The target is the small subunit of exodeoxyribonuclease 7 from Gammaproteobacteria, with this sequence: MSEETNDKKLSEQIDELSALVKRLEDPSIELEDALAVYESGMKIAQAAQKALEQAEQRIETVSGNTES

The site is a largely acidic surface formed by helices and the loop between them. The binder is an antibody Fv, which starts as: VH: QVQLVESGGGVVRPGRSLRLSCAASGFTLSDYEMNWVRQAPGKGLEWVAYIKGPRNEKYYRDSVKGRFTISRDDSKNTLYLQMNSLRTEDTAVYYCARGFRDSEDPSGGGGGIKVWGLGTTVTVSS VL: DIVMTQSPLSLSVTPGEPASISCRSSQSLRDDKRLSLLDWYLQKPGHSPQLLIYLAMVRNSGVPDRFSGSGSGTEYTLKISRVEAEDVGVYYCMQSIQAPYTFGQGTKLEIK

Here is the predicted structure of the unmutated complex.
Amino acid sequence: MSEETNDKKLSEQIDELSALVKRLEDPSIELEDALAVYESGMKIAQAAQKALEQAEQRIETVSGNTES
Amino acid sequence: QVQLVESGGGVVRPGRSLRLSCAASGFTLSDYEMNWVRQAPGKGLEWVAYIKGPRNEKYYRDSVKGRFTISRDDSKNTLYLQMNSLRTEDTAVYYCARGFRDSEDPSGGGGGIKVWGLGTTVTVSS
Amino acid sequence: DIVMTQSPLSLSVTPGEPASISCRSSQSLRDDKRLSLLDWYLQKPGHSPQLLIYLAMVRNSGVPDRFSGSGSGTEYTLKISRVEAEDVGVYYCMQSIQAPYTFGQGTKLEIK
């Protein structure tokens, strides 16, 4: 149950990252706010990376079943 | 160093007027959305009005519309709230509040409040 | 007007334990660029409010990383991973997607 919830969270995380990148592209953004947005974006990117690595590990386990 | 200092609060009878001032330092006031937020004794926060953008777009909560006027003077870097026809329910601490920098890009410069003043107390009683 | 509903309205926490505050809105707070215009504020006793979180999840400068925000649409959560004595006060959510801006009722956080 919680495994499939992670896949939906990844999609939301990518959407959030895209929105934050657009905020950072605003030439009027103040440095303090740009740093705060950047830091939050980095945390989201790290969580998305971890979720992706966990999904790859599950696929590898299923497909890599070789006995000789 | 960003600062917002309110003044002009006091004790008045219903029907009277007061003008609140908010002196801003460390930034150009006209580059930001500026807000007034109030808090009645023992109660929560209540947004009152804002002024924003190069055309000084203004918006008021319904309960003060027609009685209160928000304005700003760029030469003095000062925000104002003119409060007419005061009622007992207007009794509160009034905060001057700065949002985020106005943006030419629609995706930036959204609403919200980043910097709060110290507050000035308005008491309306008979 | 967009109605903001906080729960719980009061919270008593043992130091070092986590805390969670929820905020619901009567309409979506997501703008046309998919940003959630929801802020969290803390008002410490005797002080002006201070911004903790904006855009639902962006931590304001100087705010400790034990504070985090999440949510989208109409449901939002503020979490404190380990409550400290300095976290005492009243927490408010606010929407700024449309005027009039509106706050939740507040959540008073106390130490047991």
């Amino acid at each position: 149950m919680s495994e499939e919830t992670n896949d939906k969270k990844l999609s939301e995380q990518i959407d959030e990252l895209s929105a934050l990148v657009k905020r950072l592209e605003d030439p009027s953004i103040e440095l303090e706010d740009a740093l705060a947005v950047y830091e939050s974006g980095m945390k989201i990117a790290q969580a998305a990376q971890k979720a992706l690595e966990q999904a790859e590990q599950r696929i590898e386990t299923v497909s890599g079943n070789t006995e000789s | 160093q960003v600062q917002l200092v309110e003044s002009g609060g006091g004790v008045v009878r219903p029907g009277r007027s007061l003008r609140l001032s908010c002196a801003a330092s460390g930034f150009t006031l006209s580059d930001y959305e500026m807000n007034w937020v109030r808090q009645a004794p023992g109660k929560g926060l209540e947004w009152v009005a804002y002024i924003k953008g190069p055309r000084n777009e203004k918006y008021y909560r319904d309960s003060v519309k027609g009685r209160f006027t928000i304005s700003r003077d760029d030469s003095k870097n000062t925000l104002y709230l003119q409060m007419n026809s005061l009622r007992t329910e207007d009794t509160a601490v009034y905060y001057c509040a700065r949002g985020f920098r106005d943006s030419e890009d629609p995706s930036g410069g959204g609403g919200g409040i980043k910097v709060w003043g110290l507050g000035t107390t308005v008491t309306v009683s008979s | 007007d967009i109605v903001m509903t906080q729960s719980p309205l009061s919270l008593s926490v043992t130091p070092g334990e986590p805390a969670s505050i929820s905020c619901r809105s009567s309409q979506s707070l997501r703008d046309d660029k998919r940003l959630s215009l929801l802020d969290w504020y803390l008002q410490k006793p005797g002080h002006s409010p201070q911004l903790l979180i904006y855009l639902a999840m962006v931590r304001n400068s100087g705010v400790p990383d034990r504070f985090s925000g999440s949510g989208s649409g109409t449901e939002y959560t503020l979490k404190i991973s380990r409550v400290e004595a300095e976290d005492v006060g009243v927490y408010y959510c606010m929407q700024s997607i449309q005027a009039p801006y509106t706050f939740g009722q507040g959540t008073k956080l106390e130490i047991k």

All structures and binding effects here are computed, and none is an experimental finding. Heavy- and light-chain residues carry the prefixes H: and L:, target residues carry none, and numbering is sequential along each chain.

What does L:Y54R/L:S61N do, given that framework L:Tyr54 hydrogen-bonds to Asp33 and L:Ser61 in CDR-L2 to Glu32? It is predicted to be severely damaging. The model cannot place this mutant reliably, so neither change can be singled out.

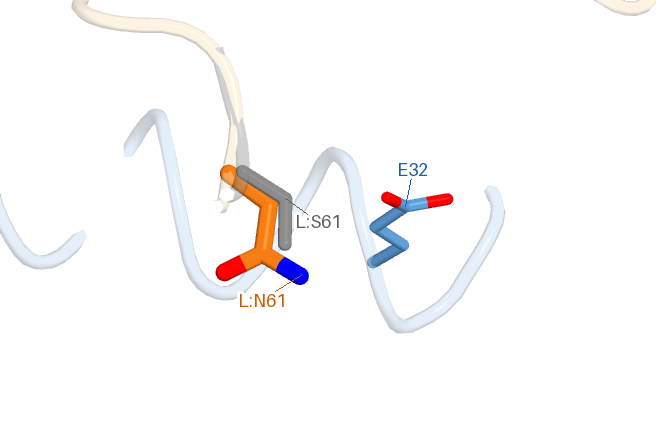
L:S61N near Glu32, overlaid on the earlier design's pose, with the old side chain gray, the new one orange and target residues blue. Here and below, any dashes link polar atoms that lie close in one sampled model; the description keeps to bonds found in a majority of the models.

L:Lys33 in CDR-L1 only grazes Ala19, so what comes of reversing its charge with L:K33D? The mutant outperforms the start in silico and becomes the working design. The aspartate rests against Lys22 and forms a salt bridge, probably turning a like-charge neighbor into a partner.

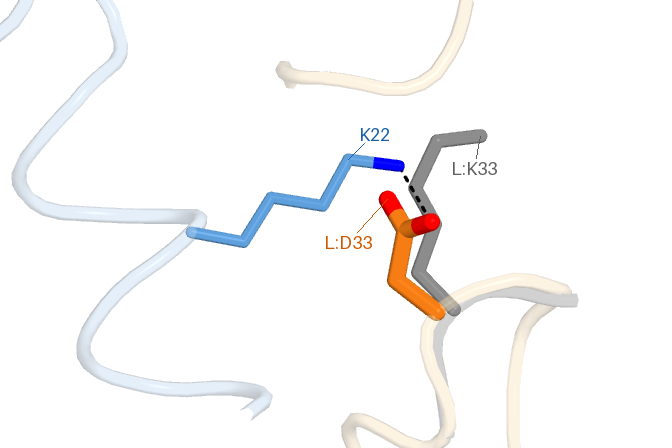
L:K33D beside Lys22.

H:Gly110 in CDR-H3 has no lasting contact with the target; how does H:G110D fare? It is predicted to be tolerated, with no gain, and is not kept. The aspartate forms a salt bridge with Arg23, but L:Asp33 loses its packing against Lys22, which may offset the benefit.

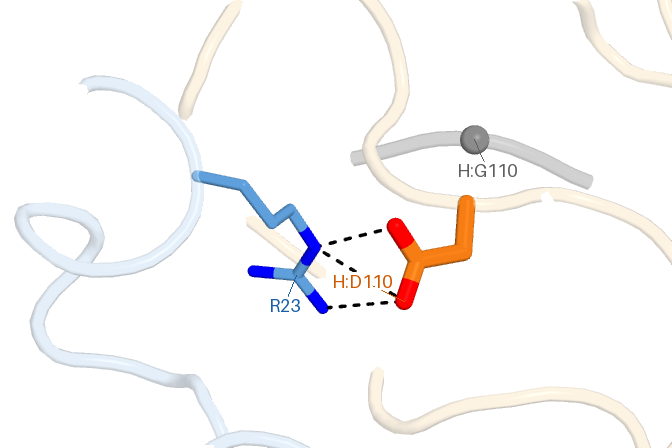
H:G110D beside Arg23.

What about L:L35T/L:R59Y, where L:Leu35 in CDR-L1 lies against Ala19 and L:Arg59 in CDR-L2 sits near the like-charged Lys43? This mutant is less likely to bind, by the model. The tyrosine makes a backbone hydrogen bond with Ser40, but the threonine hardly reaches Ala19. Hydrogen bonds appear elsewhere while H:Phe100 and H:Arg101 lose packing, so lost packing may outweigh the polar gains.

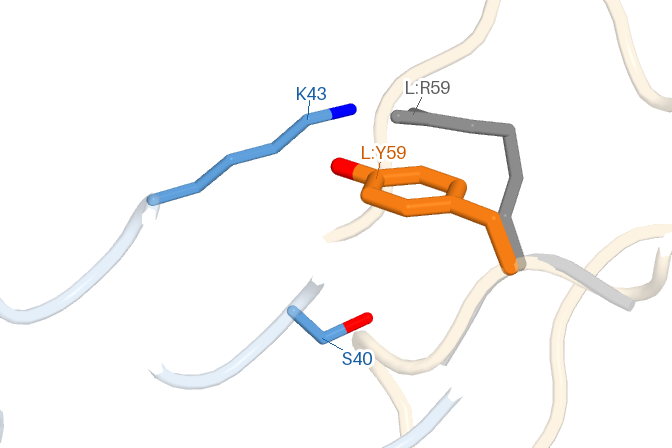
L:R59Y with Ser40 and Lys43.

In the working design, L:Tyr54 just brushes Asp33, Ala36 and Val37. What follows from trimming it with L:Y54A? The mutant underperforms in silico. Alanine holds no steady contact, and the interface shifts, with H:Arg101 leaving Ser28. The ring may support the surrounding loops.

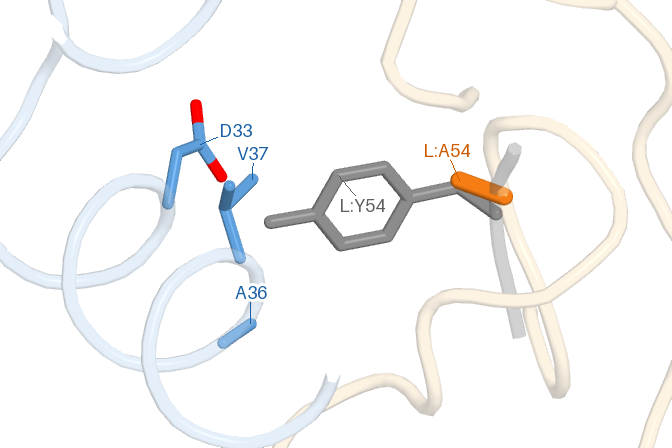
L:Y54A with Asp33, Ala36 and Val37.

H:Tyr32 in CDR-H1 lies against Glu30 and hydrogen-bonds to it. How does the positive charge of H:Y32K compare? The change is predicted to be damaging. Lysine forms a salt bridge with Glu30, but H:Arg101 loses its packing there and H:Ser103 its hydrogen bond to Asp26. Tyrosine seems to organize this patch in a way that charge alone cannot.

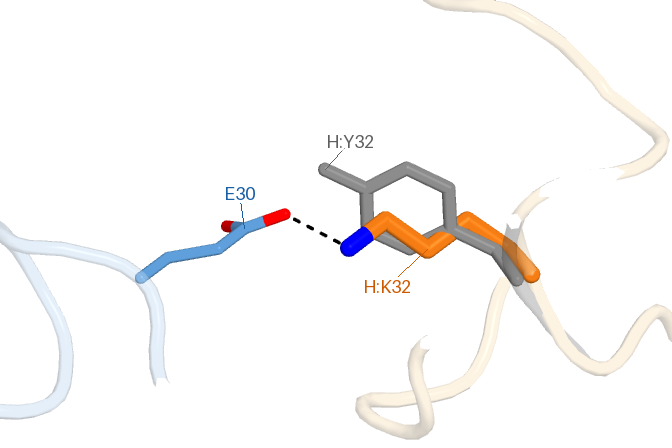
H:Y32K beside Glu30.

In CDR-H3, H:Arg101 touches Ser28 and forms a salt bridge with Glu30, while H:Gly108 skims Arg23. What if H:R101A/H:G108R moves the arginine along the loop? By the model, binding becomes far less likely. Neither new residue engages the target, so a hold on its loop is apparently given up for nothing, though either change could contribute.

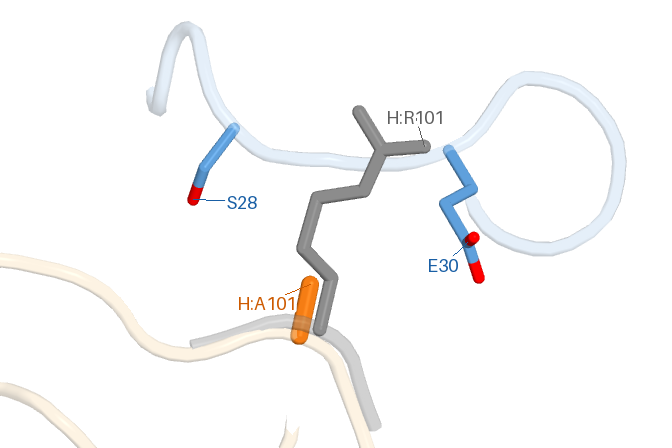
H:R101A with Ser28 and Glu30.

L:Val58 in CDR-L2 sits against Ala36 and Val37. How does a larger hydrophobic residue fare in L:V58F? It underperforms badly in silico. No dependable binding pose emerges, perhaps because the ring is too bulky so close to the helix.

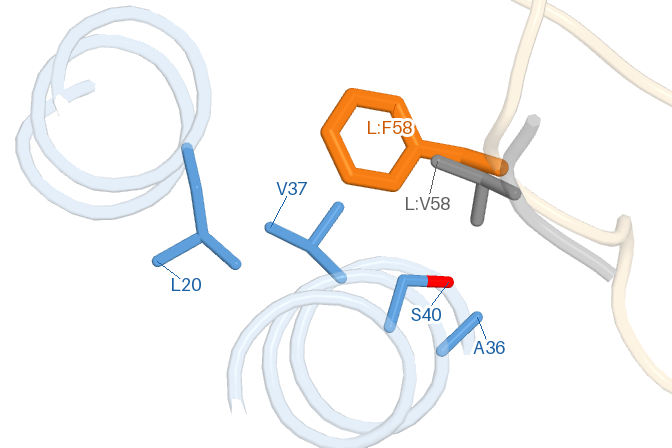
L:V58F with Leu20, Ala36, Val37 and Ser40.

H:Gly108 and CDR-L2's L:Leu55 both lightly touch Arg23, so what does H:G108H/L:L55T do? The pair is predicted to be very damaging. Histidine packs against Asp26 and hydrogen-bonds to it, but threonine has no stable contact, and H:Phe100 and H:Arg101 lose packing. Those losses may matter most, although the two changes cannot be separated.

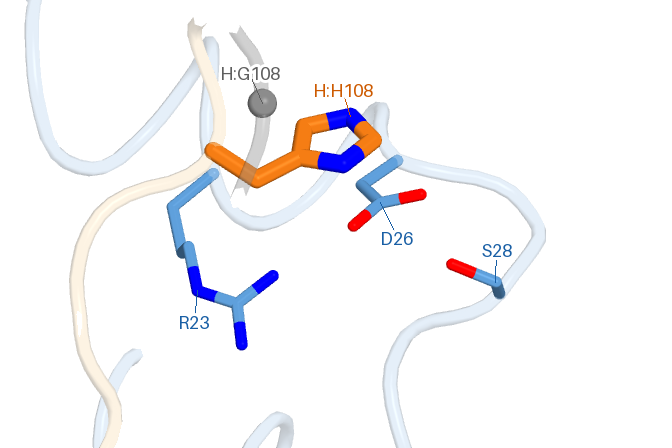
H:G108H with Arg23, Asp26 and Ser28.

H:Gly110 still has no regular partner on the target. What happens with H:G110L? This mutant is more likely to bind, by the model, and becomes the working design. Leucine nestles against Arg23, Ile29 and Asp33. H:Ser107 and H:Gly109 gain backbone hydrogen bonds with Arg23, and H:Ser107 also bonds to Lys22. Since aspartate brings no gain here, nonpolar packing probably suits this position better than charge.

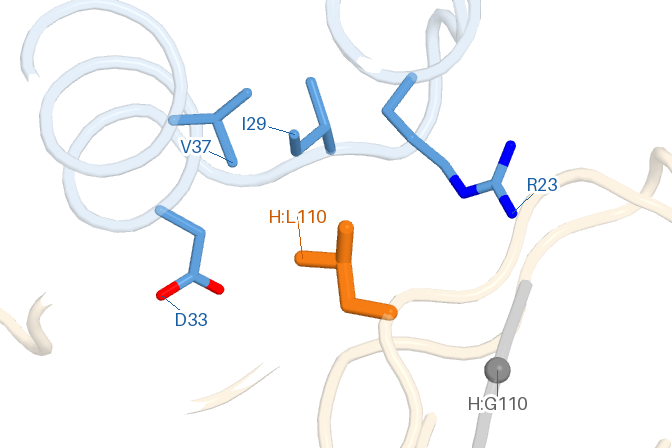
H:G110L with Arg23, Ile29, Asp33 and Val37.

With L:Tyr54 still at the fringe of Asp33, Ala36 and Val37, what is the effect of L:Y54V? In silico, it underperforms by a wide margin. Valine makes no lasting contact. Despite some gains elsewhere, H:Tyr32 and H:Phe100 lose packing and H:Arg98 loses a salt bridge to Glu30, suggesting that this position helps seat the heavy chain.

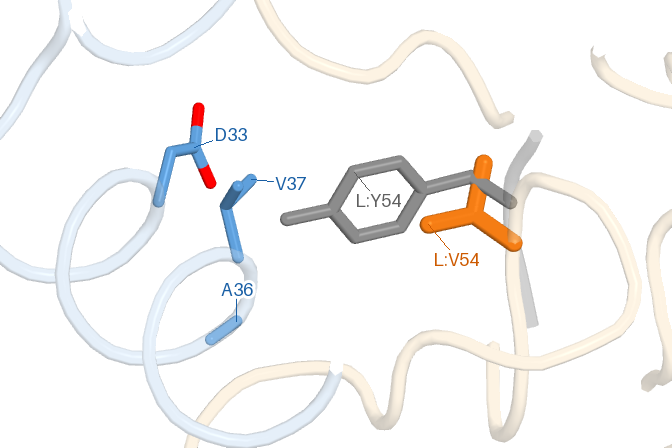
L:Y54V with Asp33, Ala36 and Val37.

H:Ser103 in CDR-H3 hydrogen-bonds to Asp26. What does the much larger side chain of H:S103Y bring? It is predicted to be tolerated but no better, and serine stays. Tyrosine lies across Arg23, Asp26 and Ile29, and its neighbors gain backbone hydrogen bonds with Asp26. H:Ser107 loses its bond with Arg23, so the loop may simply be trading contacts.

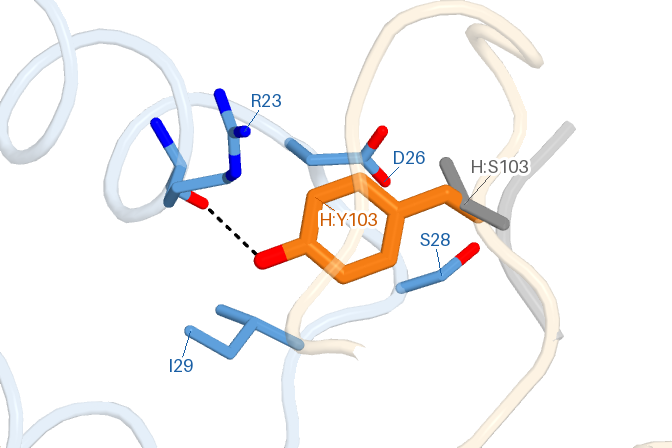
H:S103Y with Arg23, Asp26, Ser28 and Ile29.

What about H:R101Y/L:M57Y, which replaces the arginine resting on Glu30 and the CDR-L2 methionine resting on Leu20? The model finds this mutant far less likely to bind. It yields no trustworthy pose; rigid rings may fit poorly where flexible side chains sit, but either change could be responsible.

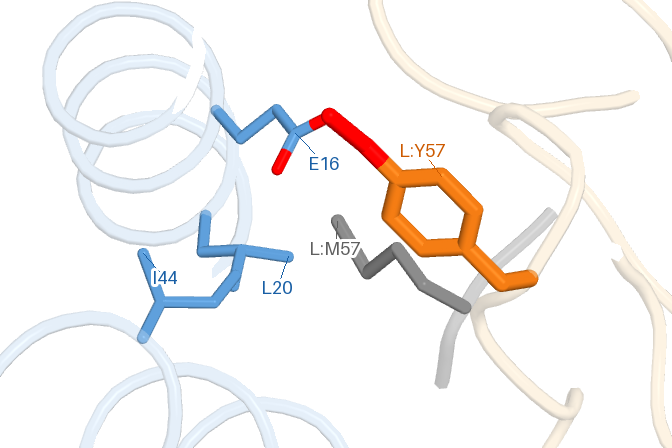
L:M57Y with Glu16, Leu20 and Ile44.

H:Arg101 contacts Glu30, and H:Ser107 in the same loop hydrogen-bonds with Lys22 and Arg23. How does H:R101Q/H:S107T, which keeps both polar, compare? It is predicted to be highly damaging, and the complex is too uncertain to read contacts from. Every mutant lacking H:Arg101 fares badly, which suggests that it matters, though each carries a second change.

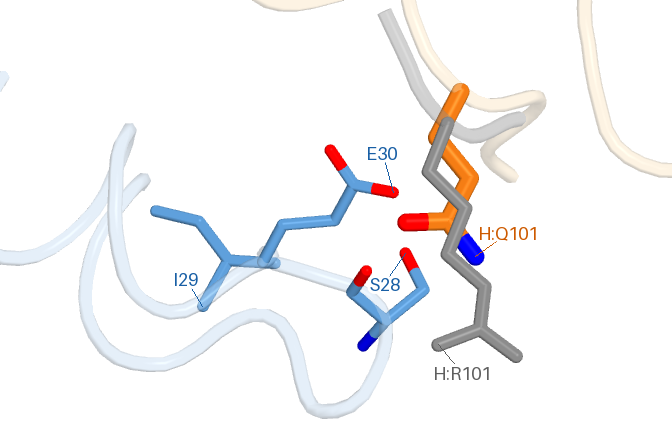
H:R101Q with Ser28, Ile29 and Glu30.

What if L:Y54L puts leucine where tyrosine skirts Asp33, Ala36 and Val37? The mutant performs about level with the working design in silico and is not adopted. Like alanine and valine, leucine has no steady target contact, so contacts do not explain the difference. Its greater length may fill space within the antibody as tyrosine does.

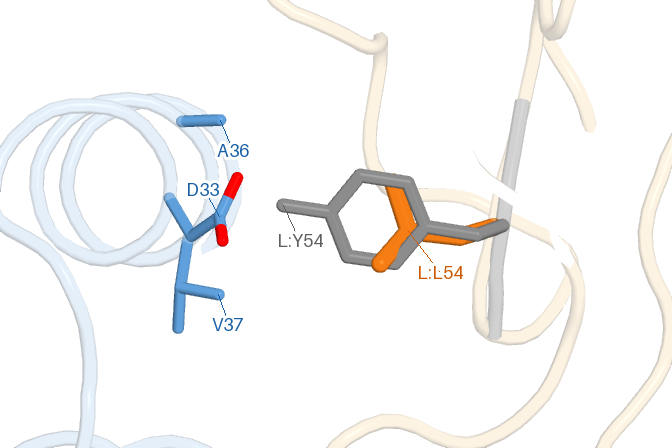
L:Y54L with Asp33, Ala36 and Val37.

H:Gly108 grazes Arg23 and Asp26, while L:Arg34 in CDR-L1 forms a salt bridge with Asp15. What results from H:G108L/L:R34G? The pair is predicted to be advantageous, and both changes enter the working design. Leucine packs against Lys22, Arg23 and Asp26, with a backbone hydrogen bond to Arg23. Glycine gives up the salt bridge and only brushes Glu16, while L:Asp33 settles against Ala19 and H:Ser107 releases Lys22. The new packing plausibly outweighs the losses, but neither change can claim the credit alone.

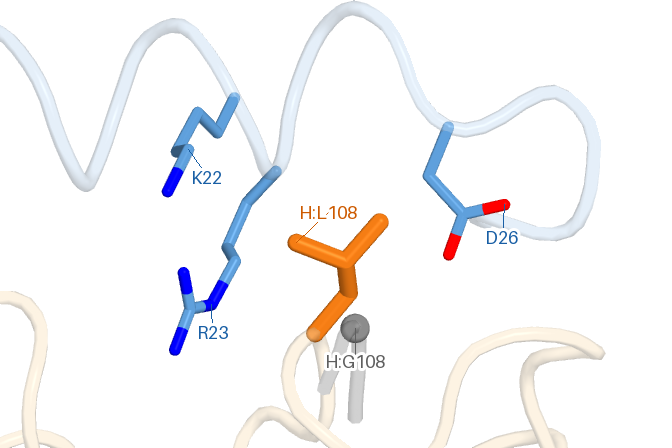
H:G108L with Lys22, Arg23 and Asp26.

L:Asp31 in CDR-L1 forms a salt bridge with Arg23. What does L:D31W do? It is predicted to be tolerated, without benefit, so aspartate stays. Tryptophan scarcely meets Arg23, H:Leu108 loses its contacts there, and L:Asp33 loses its salt bridge to Lys22. The contacts do not explain why this costs so little.

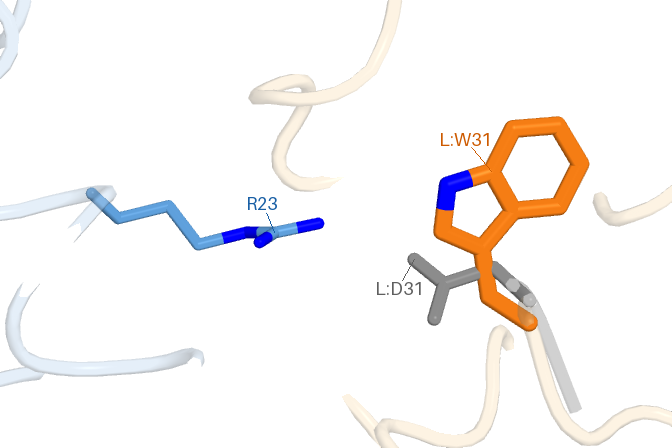
L:D31W beside Arg23.

The best design overall carries H:G108L/H:G110L/L:K33D/L:R34G. By the model, it is far more likely to bind than the start, and its interface is predicted with moderate confidence. Its sequence is: VH: QVQLVESGGGVVRPGRSLRLSCAASGFTLSDYEMNWVRQAPGKGLEWVAYIKGPRNEKYYRDSVKGRFTISRDDSKNTLYLQMNSLRTEDTAVYYCARGFRDSEDPSLGLGGIKVWGLGTTVTVSS VL: DIVMTQSPLSLSVTPGEPASISCRSSQSLRDDDGLSLLDWYLQKPGHSPQLLIYLAMVRNSGVPDRFSGSGSGTEYTLKISRVEAEDVGVYYCMQSIQAPYTFGQGTKLEIK

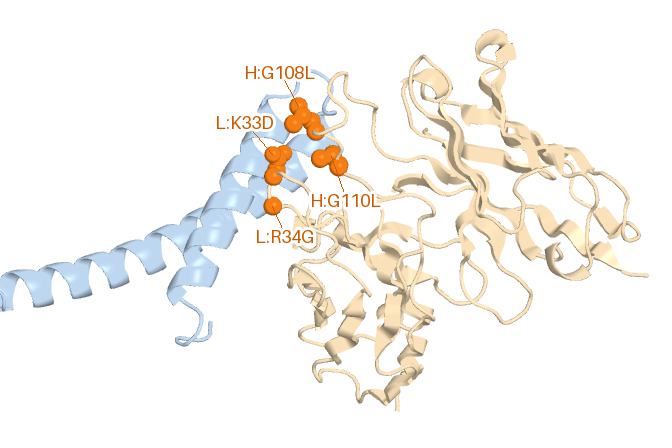
The final complex, with the target pale blue, the binder pale orange and side chains that differ from the start as orange spheres.

For this target, the predictions favor nonpolar packing from CDR-H3 around Arg23, with leucine at H:110 and, alongside glycine at L:34, at H:108. They also favor an acidic residue at L:33, facing Lys22 and Arg23. The acidic stretch from Glu30 to Asp33 appears well served by H:Tyr32, H:Phe100, H:Arg101 and H:Lys114, while the helical faces take the aliphatic side chains of L:Leu35, L:Met57 and L:Val58. Position L:54 prefers a sizeable uncharged residue, such as tyrosine or leucine.

The predictions argue against alanine or valine at L:54, phenylalanine at L:58, lysine at H:32 and, less certainly, replacing H:Arg101. A new salt bridge or hydrogen bond is not enough in itself: on this surface, its modelled value seems to depend on how much of the surrounding packing survives.